The surface that the nanobody covered on this Streptomyces gas vesicle protein was largely helical, with a patch of leucines and alanine set among acidic side chains and arginines. The verdicts on binding rested on interfaces assessed in predicted structures, so both structures and outcomes were computed rather than measured.

The target sequence: MIGFVGWVLRRVVAEAERVYYDPATVQGELKALEEQLTSGLVDEAEFDRREDELLDRLAEVRRRNDGNGTA

The starting nanobody: QVQLQESGGGLVQPGGSLRLSCAASGDISRFYILGWYRQSPGKQRELVATITRRGKTDHVYSVKGRFTISRENAKNAWYLQMNSLKPEDTGVYYCHADVGVFGESWGQGTQVTVSS

Co-folded model of the target and the binder:
Amino acid sequence: MIGFVGWVLRRVVAEAERVYYDPATVQGELKALEEQLTSGLVDEAEFDRREDELLDRLAEVRRRNDGNGTA
Amino acid sequence: QVQLQESGGGLVQPGGSLRLSCAASGDISRFYILGWYRQSPGKQRELVATITRRGKTDHVYSVKGRFTISRENAKNAWYLQMNSLKPEDTGVYYCHADVGVFGESWGQGTQVTVSS
């Protein structure tokens, strides 16, 4: 009984992580951030900070997908 | 789309060194992440090292201190310097680029064999 609930929760969490760590999501945010810089909506310091965070996240997404998506 | 070609693989003795190169057919300065992967026989392809557009590098634990990724945007190329090679490093090495929204590109692979 407890093992079944744990099994279900692990599947739900795994599926949510797959959707959350889609590289297209992070790539879209990077593109939007680049557009904000060129439009003058963010300055270079804010752009650098947010770009660093998004690039780190994209690298993590690639690690997760490459280790998980090879099947 | 951008095409990638590896070079620099070969046969080397344990303890030896190789330098892999990846040449891109286009401008790499706008690519988000450049990387190297490897695949040993019977195993899944695994990440070896990455370098971001801003120059931040990351290496998997098994190669840290021995391998170094670098990039030359002016030459549309990036590299993997492999030192202190071990038989366990044997495999096909692939370069990879995260080009942008909905895009990635892979090389065709270069064989690295570490054997006494």

Numbering runs sequentially along each chain, with no antibody scheme. At the outset, the binder's CDR1 lay against the target's L30, L55, L58 and A59. CDR2 faced the target's acidic residues, CDR3 reached its Q27 and R62, and the framework touched its R63 and D66.

The first design made the mutation I33L in CDR1, and it would seem that this left predicted affinity higher. Isoleucine had packed against the target's L58 and A59, and leucine kept both while also reaching R62. Moving the branch one carbon away from the backbone probably suited this nonpolar spot. This became the working design.

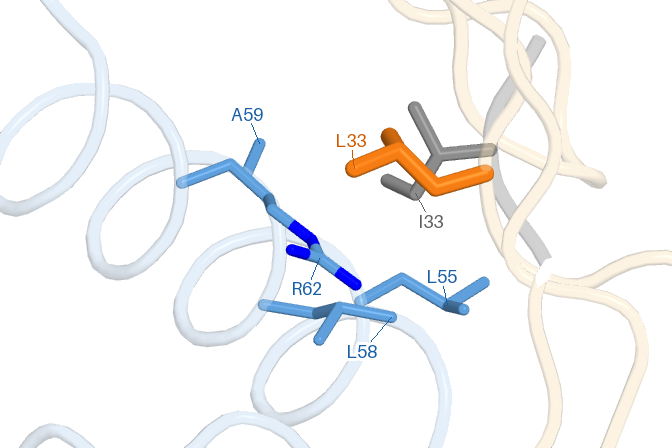
I33L beside the target's L55, L58, A59 and R62, with the old side chain gray, the new one orange and target residues blue. In every panel, a dashed line is a polar contact in that particular model; only those that persist from model to model count as bonds in the text.

Next came T52L and D58E in CDR2 with V101L in CDR3, and the short version was much worse predicted binding. The threonine had rested on the target's L55, the aspartate had paired with its R63, and the valine had lain against its K31. Each replacement was larger and may have crowded the interface, but the complex could not be modelled reliably enough to tell. All were dropped.

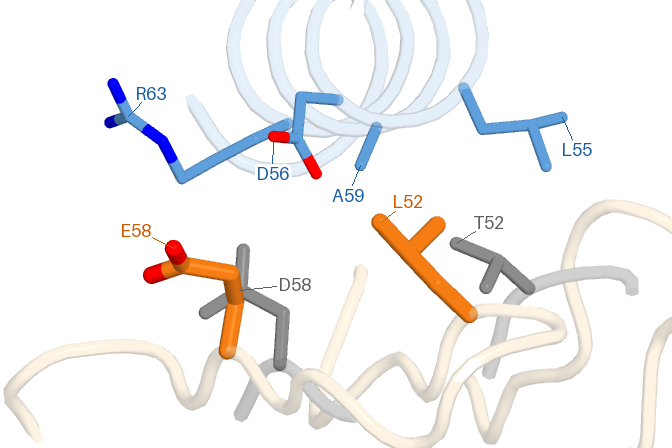
T52L and D58E with the target's L55, D56, A59 and R63.

The computed affinity of the Y32I and T52F variant, set against the working design, came out far behind. In CDR1, the binder's Y32 had spread across the target's Q27, L30, E34, L55 and L58 and hydrogen-bonded to E34. Isoleucine has neither the ring nor the hydroxyl, while phenylalanine added bulk where threonine had met the target's L55. No dependable pose emerged, and either mutation could have been responsible.

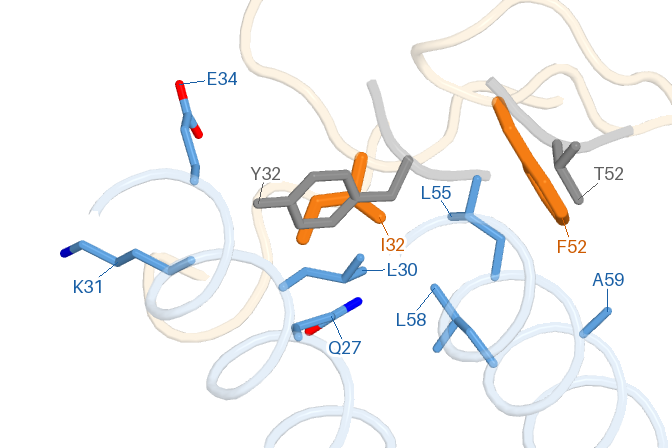
Y32I and T52F with the target's Q27, L30, K31, E34, L55, L58 and A59.

R30S in CDR1 and F102G in CDR3 together appeared to raise predicted affinity. Binder position 30 had no consistent contact before or after. Glycine gave up the phenylalanine's packing against the target's A24 but kept the backbone hydrogen bond to Q27, and the binder's framework L47 gained contact with the target's R62. The binder may have settled a little differently, though these contacts did not clearly explain the gain. Both mutations were carried forward.

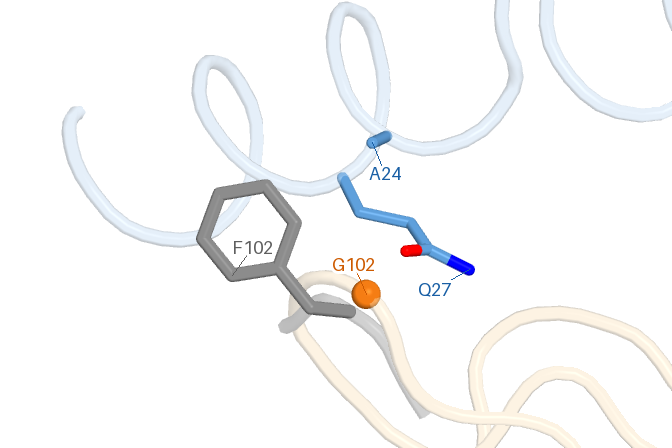
F102G near the target's A24 and Q27.

For G102S, the short version was no real change in expected binding. Serine lost the backbone hydrogen bond to the target's Q27 and made no lasting contact in its place, which suggested that this bond contributed little. The working design kept its glycine.

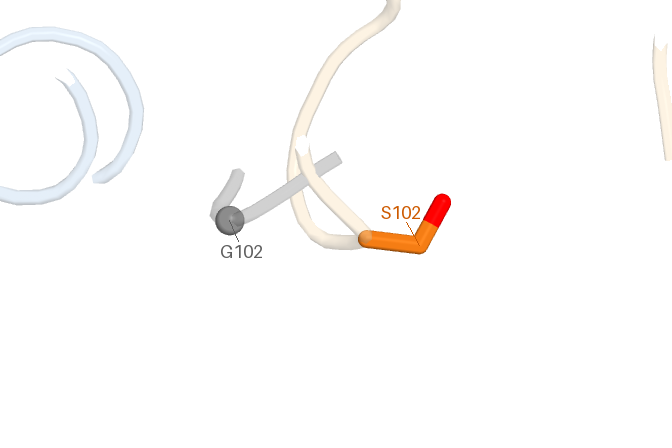
G102S, with the old binder laid onto the new pose and no target residue close enough to draw.

A design combining L33F in CDR1, R53K in CDR2 and E104Y in CDR3 came out far behind in modelled affinity. It put a large ring where leucine had fitted against the target's L58, A59 and R62, shortened the side chain bridging its E34 and E51, and removed a charge partner of its R62. Any of these might have hurt, and the placement of the binder was too uncertain to separate them.

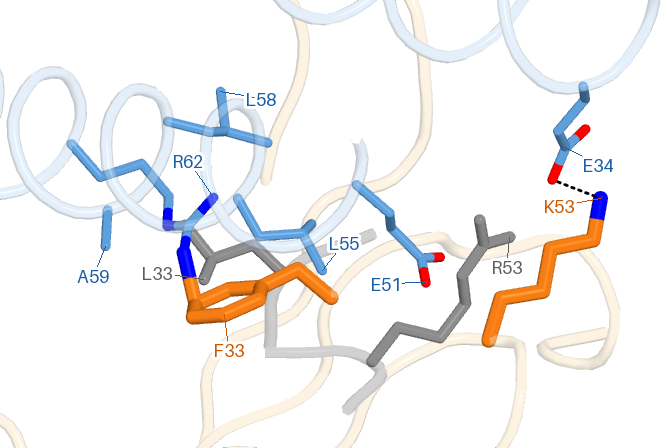
L33F and R53K with the target's E34, E51, L55, L58, A59 and R62.

It would seem that R53M with D98Q left predicted affinity far lower. The binder's R53 had formed salt bridges with the target's E34 and E51. Its D98, in CDR3, had paired with the target's R62, hydrogen-bonded to Q27 and touched L58. Both replacements were neutral, so lost charge pairing was a plausible cause, although there was no trustworthy model of the complex to inspect.

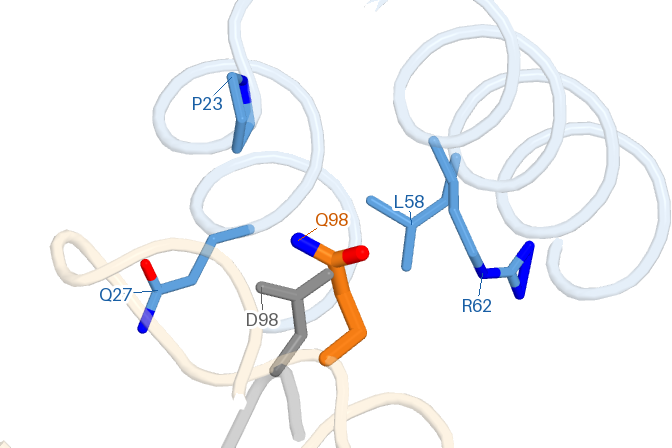
D98Q with the target's P23, Q27, L58 and R62.

For L33D with the CDR3 mutation G100S, the forecast was much weaker binding. Aspartate brought a charge to the spot where leucine had covered the target's L58 and A59, and burying it would be costly even with R62 nearby. Serine may also have restricted a glycine whose backbone had hydrogen-bonded to the target's Q27. With no convincing pose, both explanations stayed tentative.

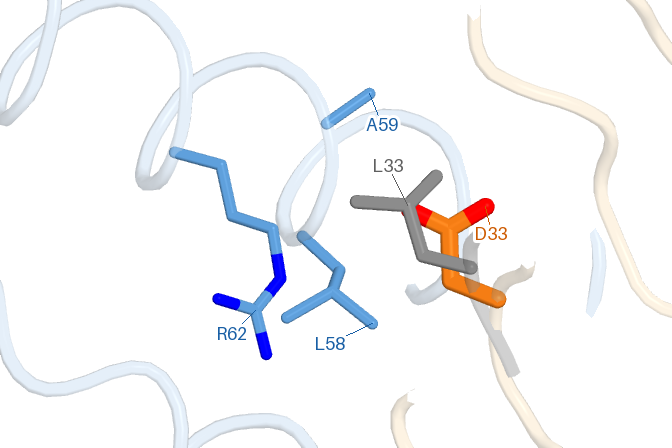
L33D beside the target's L58, A59 and R62.

The D98R variant, set against the working design, fell far behind in predicted affinity. This single mutation replaced the acidic partner of the target's R62 with a longer, positive side chain, and the binder could no longer be placed with confidence. Repulsion or crowding probably disrupted a site where aspartate had also engaged the target's Q27 and L58.

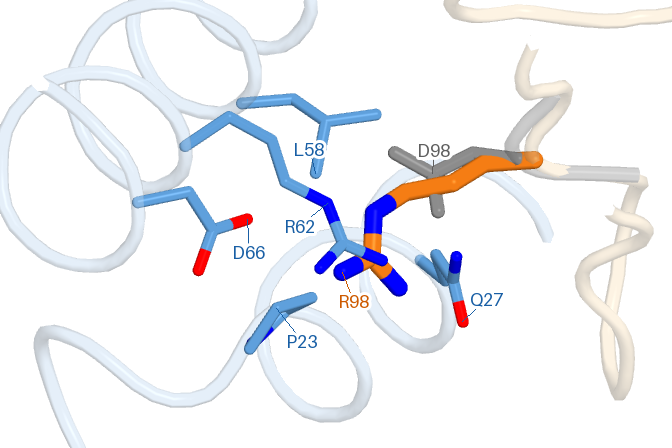
D98R, with the variant laid onto the earlier design's pose, among the target's P23, Q27, L58, R62 and D66.

L33S, G102F and E104D together appeared to lower computed affinity sharply. Serine only grazed the target's L58, where leucine had packed against L58, A59 and R62. The restored phenylalanine held no contact, not even the bond to the target's Q27, while the shorter acid still paired with its R62. The binder's H96 gained contact with that arginine, and its K56 stopped packing against the target's D56. Lost nonpolar cover at binder position 33 was a likely contributor, though it was not isolated.

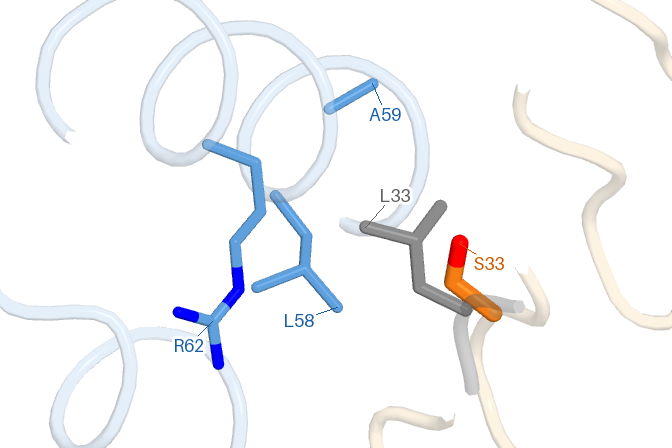
L33S beside the target's L58, A59 and R62.

The short version for R54Y in CDR2 with G102Y was much poorer predicted binding. The binder's R54 had formed salt bridges with the target's D48, E51 and D52. Tyrosine still packed there, against E51, D52 and L55, and hydrogen-bonded to E51, but it offered no charge to that acidic cluster. The binder's Y32 also lost packing with the target's E34, and its R53 lost the salt bridge to that residue. The other new tyrosine touched the target's A24 and kept the bond to Q27, so the missing salt bridges seemed the likelier cause.

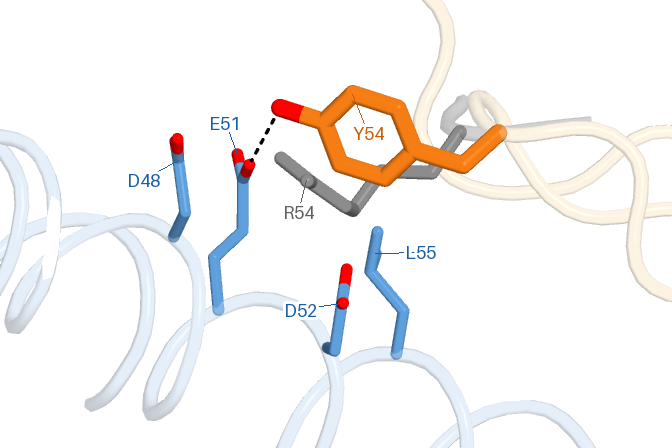
R54Y with the target's D48, E51, D52 and L55.

The variant with L34M in CDR1, K56R in CDR2 and G103I in CDR3 came out ahead of the working design in modelled affinity. Lysine had paired with the target's D56 alone, whereas arginine, with its broad charged tip, bridged both D52 and D56. Binder position 34 still had no regular contact, and 103 still only brushed the target's Q27. The binder's R53 gained packing against the target's L55 and its V101 against G28, while its G100 lost the backbone bond to Q27. The extra salt bridge was an attractive explanation, but the mutations came as a set, and all were carried forward.

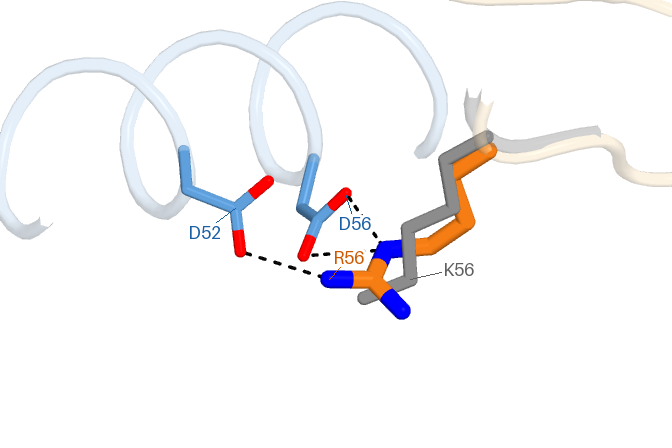
K56R facing the target's D52 and D56.

It would seem that G100L left predicted affinity lower. Glycine and leucine alike had only a glancing contact with the target's Q27, so the contacts did not explain the loss. The CDR3 loop may have needed a backbone shape that glycine adopts more easily, and the glycine stayed.

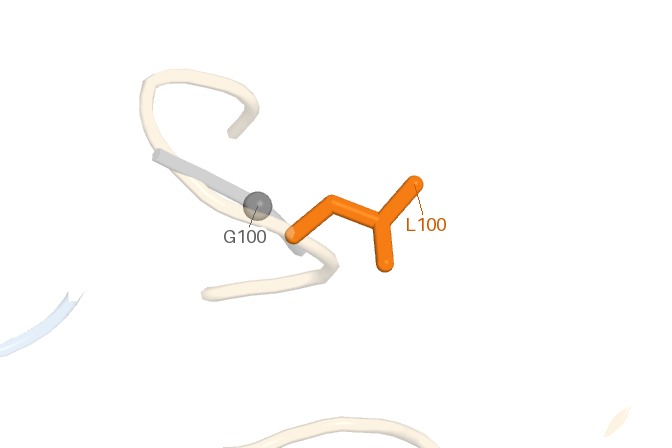
G100L, with no target residue close enough to draw.

For Y32F with G100I, the expectation was much worse binding. Without the hydroxyl, the ring lost its hydrogen bond to the target's E34 and its packing against L30 and L55, keeping only Q27 and E34. Isoleucine, like glycine, hardly met the target's Q27. The binder's L47, R53 and R54 also lost packing against the target's D66, L55 and D52, respectively. The hydroxyl may have positioned the ring, but replacing glycine 100 had already proved costly alone.

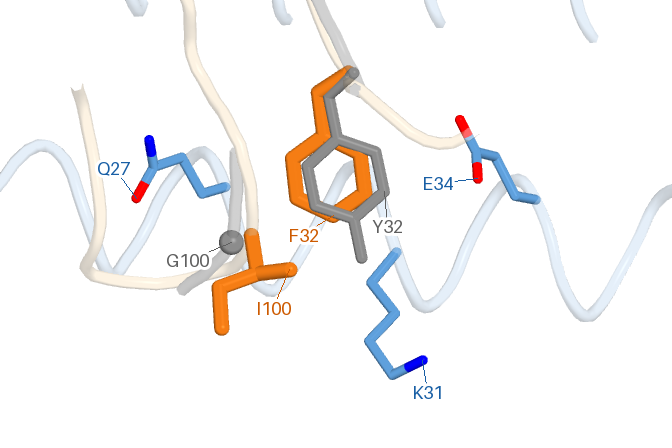
Y32F and G100I, with the old binder laid onto the new pose, near the target's Q27, K31 and E34.

The computed affinity of a CDR2 variant carrying T52A, R54K and R56L came out far behind. Alanine still touched the target's L55, and lysine kept the salt bridges to its D48, E51 and D52. Leucine, however, lost the arginine's pairing with the target's D52 and D56 and scarcely reached D56. The binder's R53 also slipped off the target's L55. A nonpolar residue facing acids looked like the poorest match, though the others may have contributed.

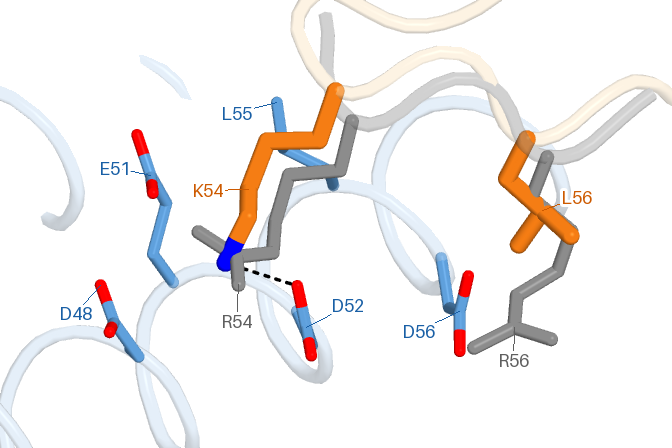
R54K and R56L with the target's D48, E51, D52, L55 and D56.

T52I with E104G appeared to reduce predicted affinity. Isoleucine packed against the target's L55 as threonine had, but glycine gave up the salt bridge to its R62. The binder's R53 and R54 also lost packing against the target's L55 and E51, respectively. Either the missing charge or a nudge to CDR2 could have accounted for the decline.

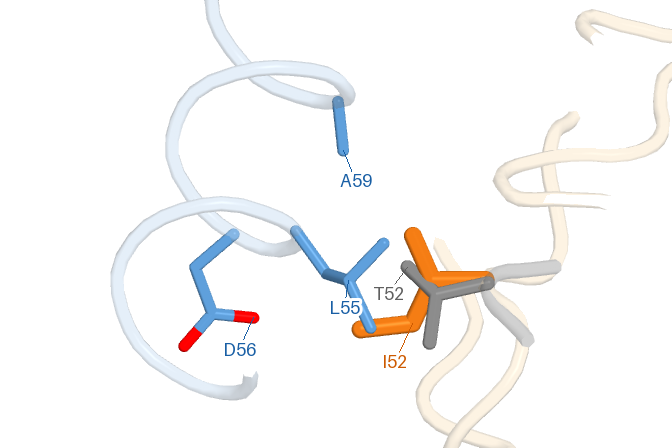
T52I near the target's L55, D56 and A59.

The short version for I103V was essentially unchanged predicted binding. Both side chains only skimmed the target's Q27, so trimming a methyl group at the rim presumably mattered little. The working design retained isoleucine.

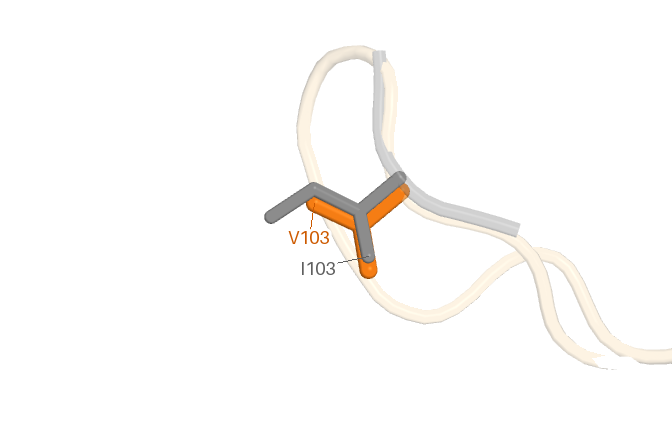
I103V, with no target residue close enough to draw.

A CDR3 variant with D98T, G100R and I103A came out far behind the working design in modelled affinity. Threonine kept only a hydrogen bond to the target's R62, losing the aspartate's salt bridge and its contacts with Q27 and L58. The new arginine and alanine made no stable contacts. The binder's Y32, R54 and V101 also lost packing against the target's Q27, E51 and G28, respectively. The loop had probably lost an anchor, though replacing the glycine may have added to the damage.

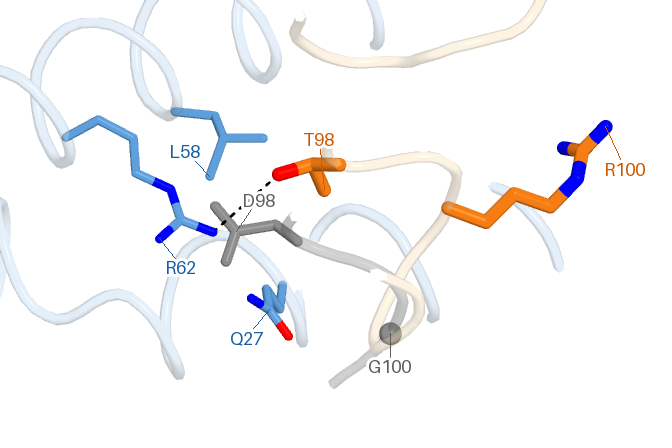
D98T and G100R with the target's Q27, L58 and R62.

The best design overall carried R30S, I33L, L34M, K56R, F102G and G103I. It was predicted to bind far better than the starting nanobody, and its interface was modelled with confidence.

Its sequence: QVQLQESGGGLVQPGGSLRLSCAASGDISSFYLMGWYRQSPGKQRELVATITRRGRTDHVYSVKGRFTISRENAKNAWYLQMNSLKPEDTGVYYCHADVGVGIESWGQGTQVTVSS

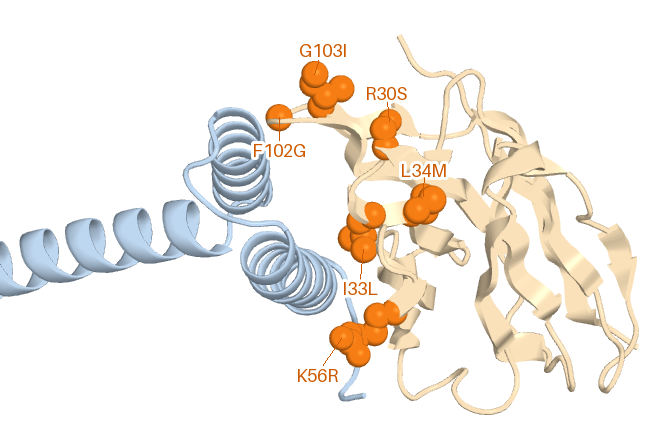
The whole final complex, with the target pale blue, the binder pale orange and side chains that differ from the start as orange spheres.

The predictions favored a binder that matched the target's charges around a snug nonpolar center. In that center, they preferred leucine at binder position 33 against the target's L58 and A59, and retained tyrosine at 32, hydrogen-bonded to the target's E34, and a modest threonine at 52 on its L55. Arginines at binder positions 53, 54 and 56 suited the target's E34, E51, D48, D52 and D56. Acids at binder positions 98 and 104 met the target's R62, and one at 58 met its R63. Glycine was preferred at binder position 100, whereas 102 and 103 tolerated small substitutions.

The clearest things to avoid, each tested alone, were a positive charge at binder position 98 and a leucine at 100. Combined mutations also argued, less directly, against polar or aromatic residues at 33, extra bulk at 52, loss of the tyrosine at 32, and neutral replacements for the residues that formed salt bridges.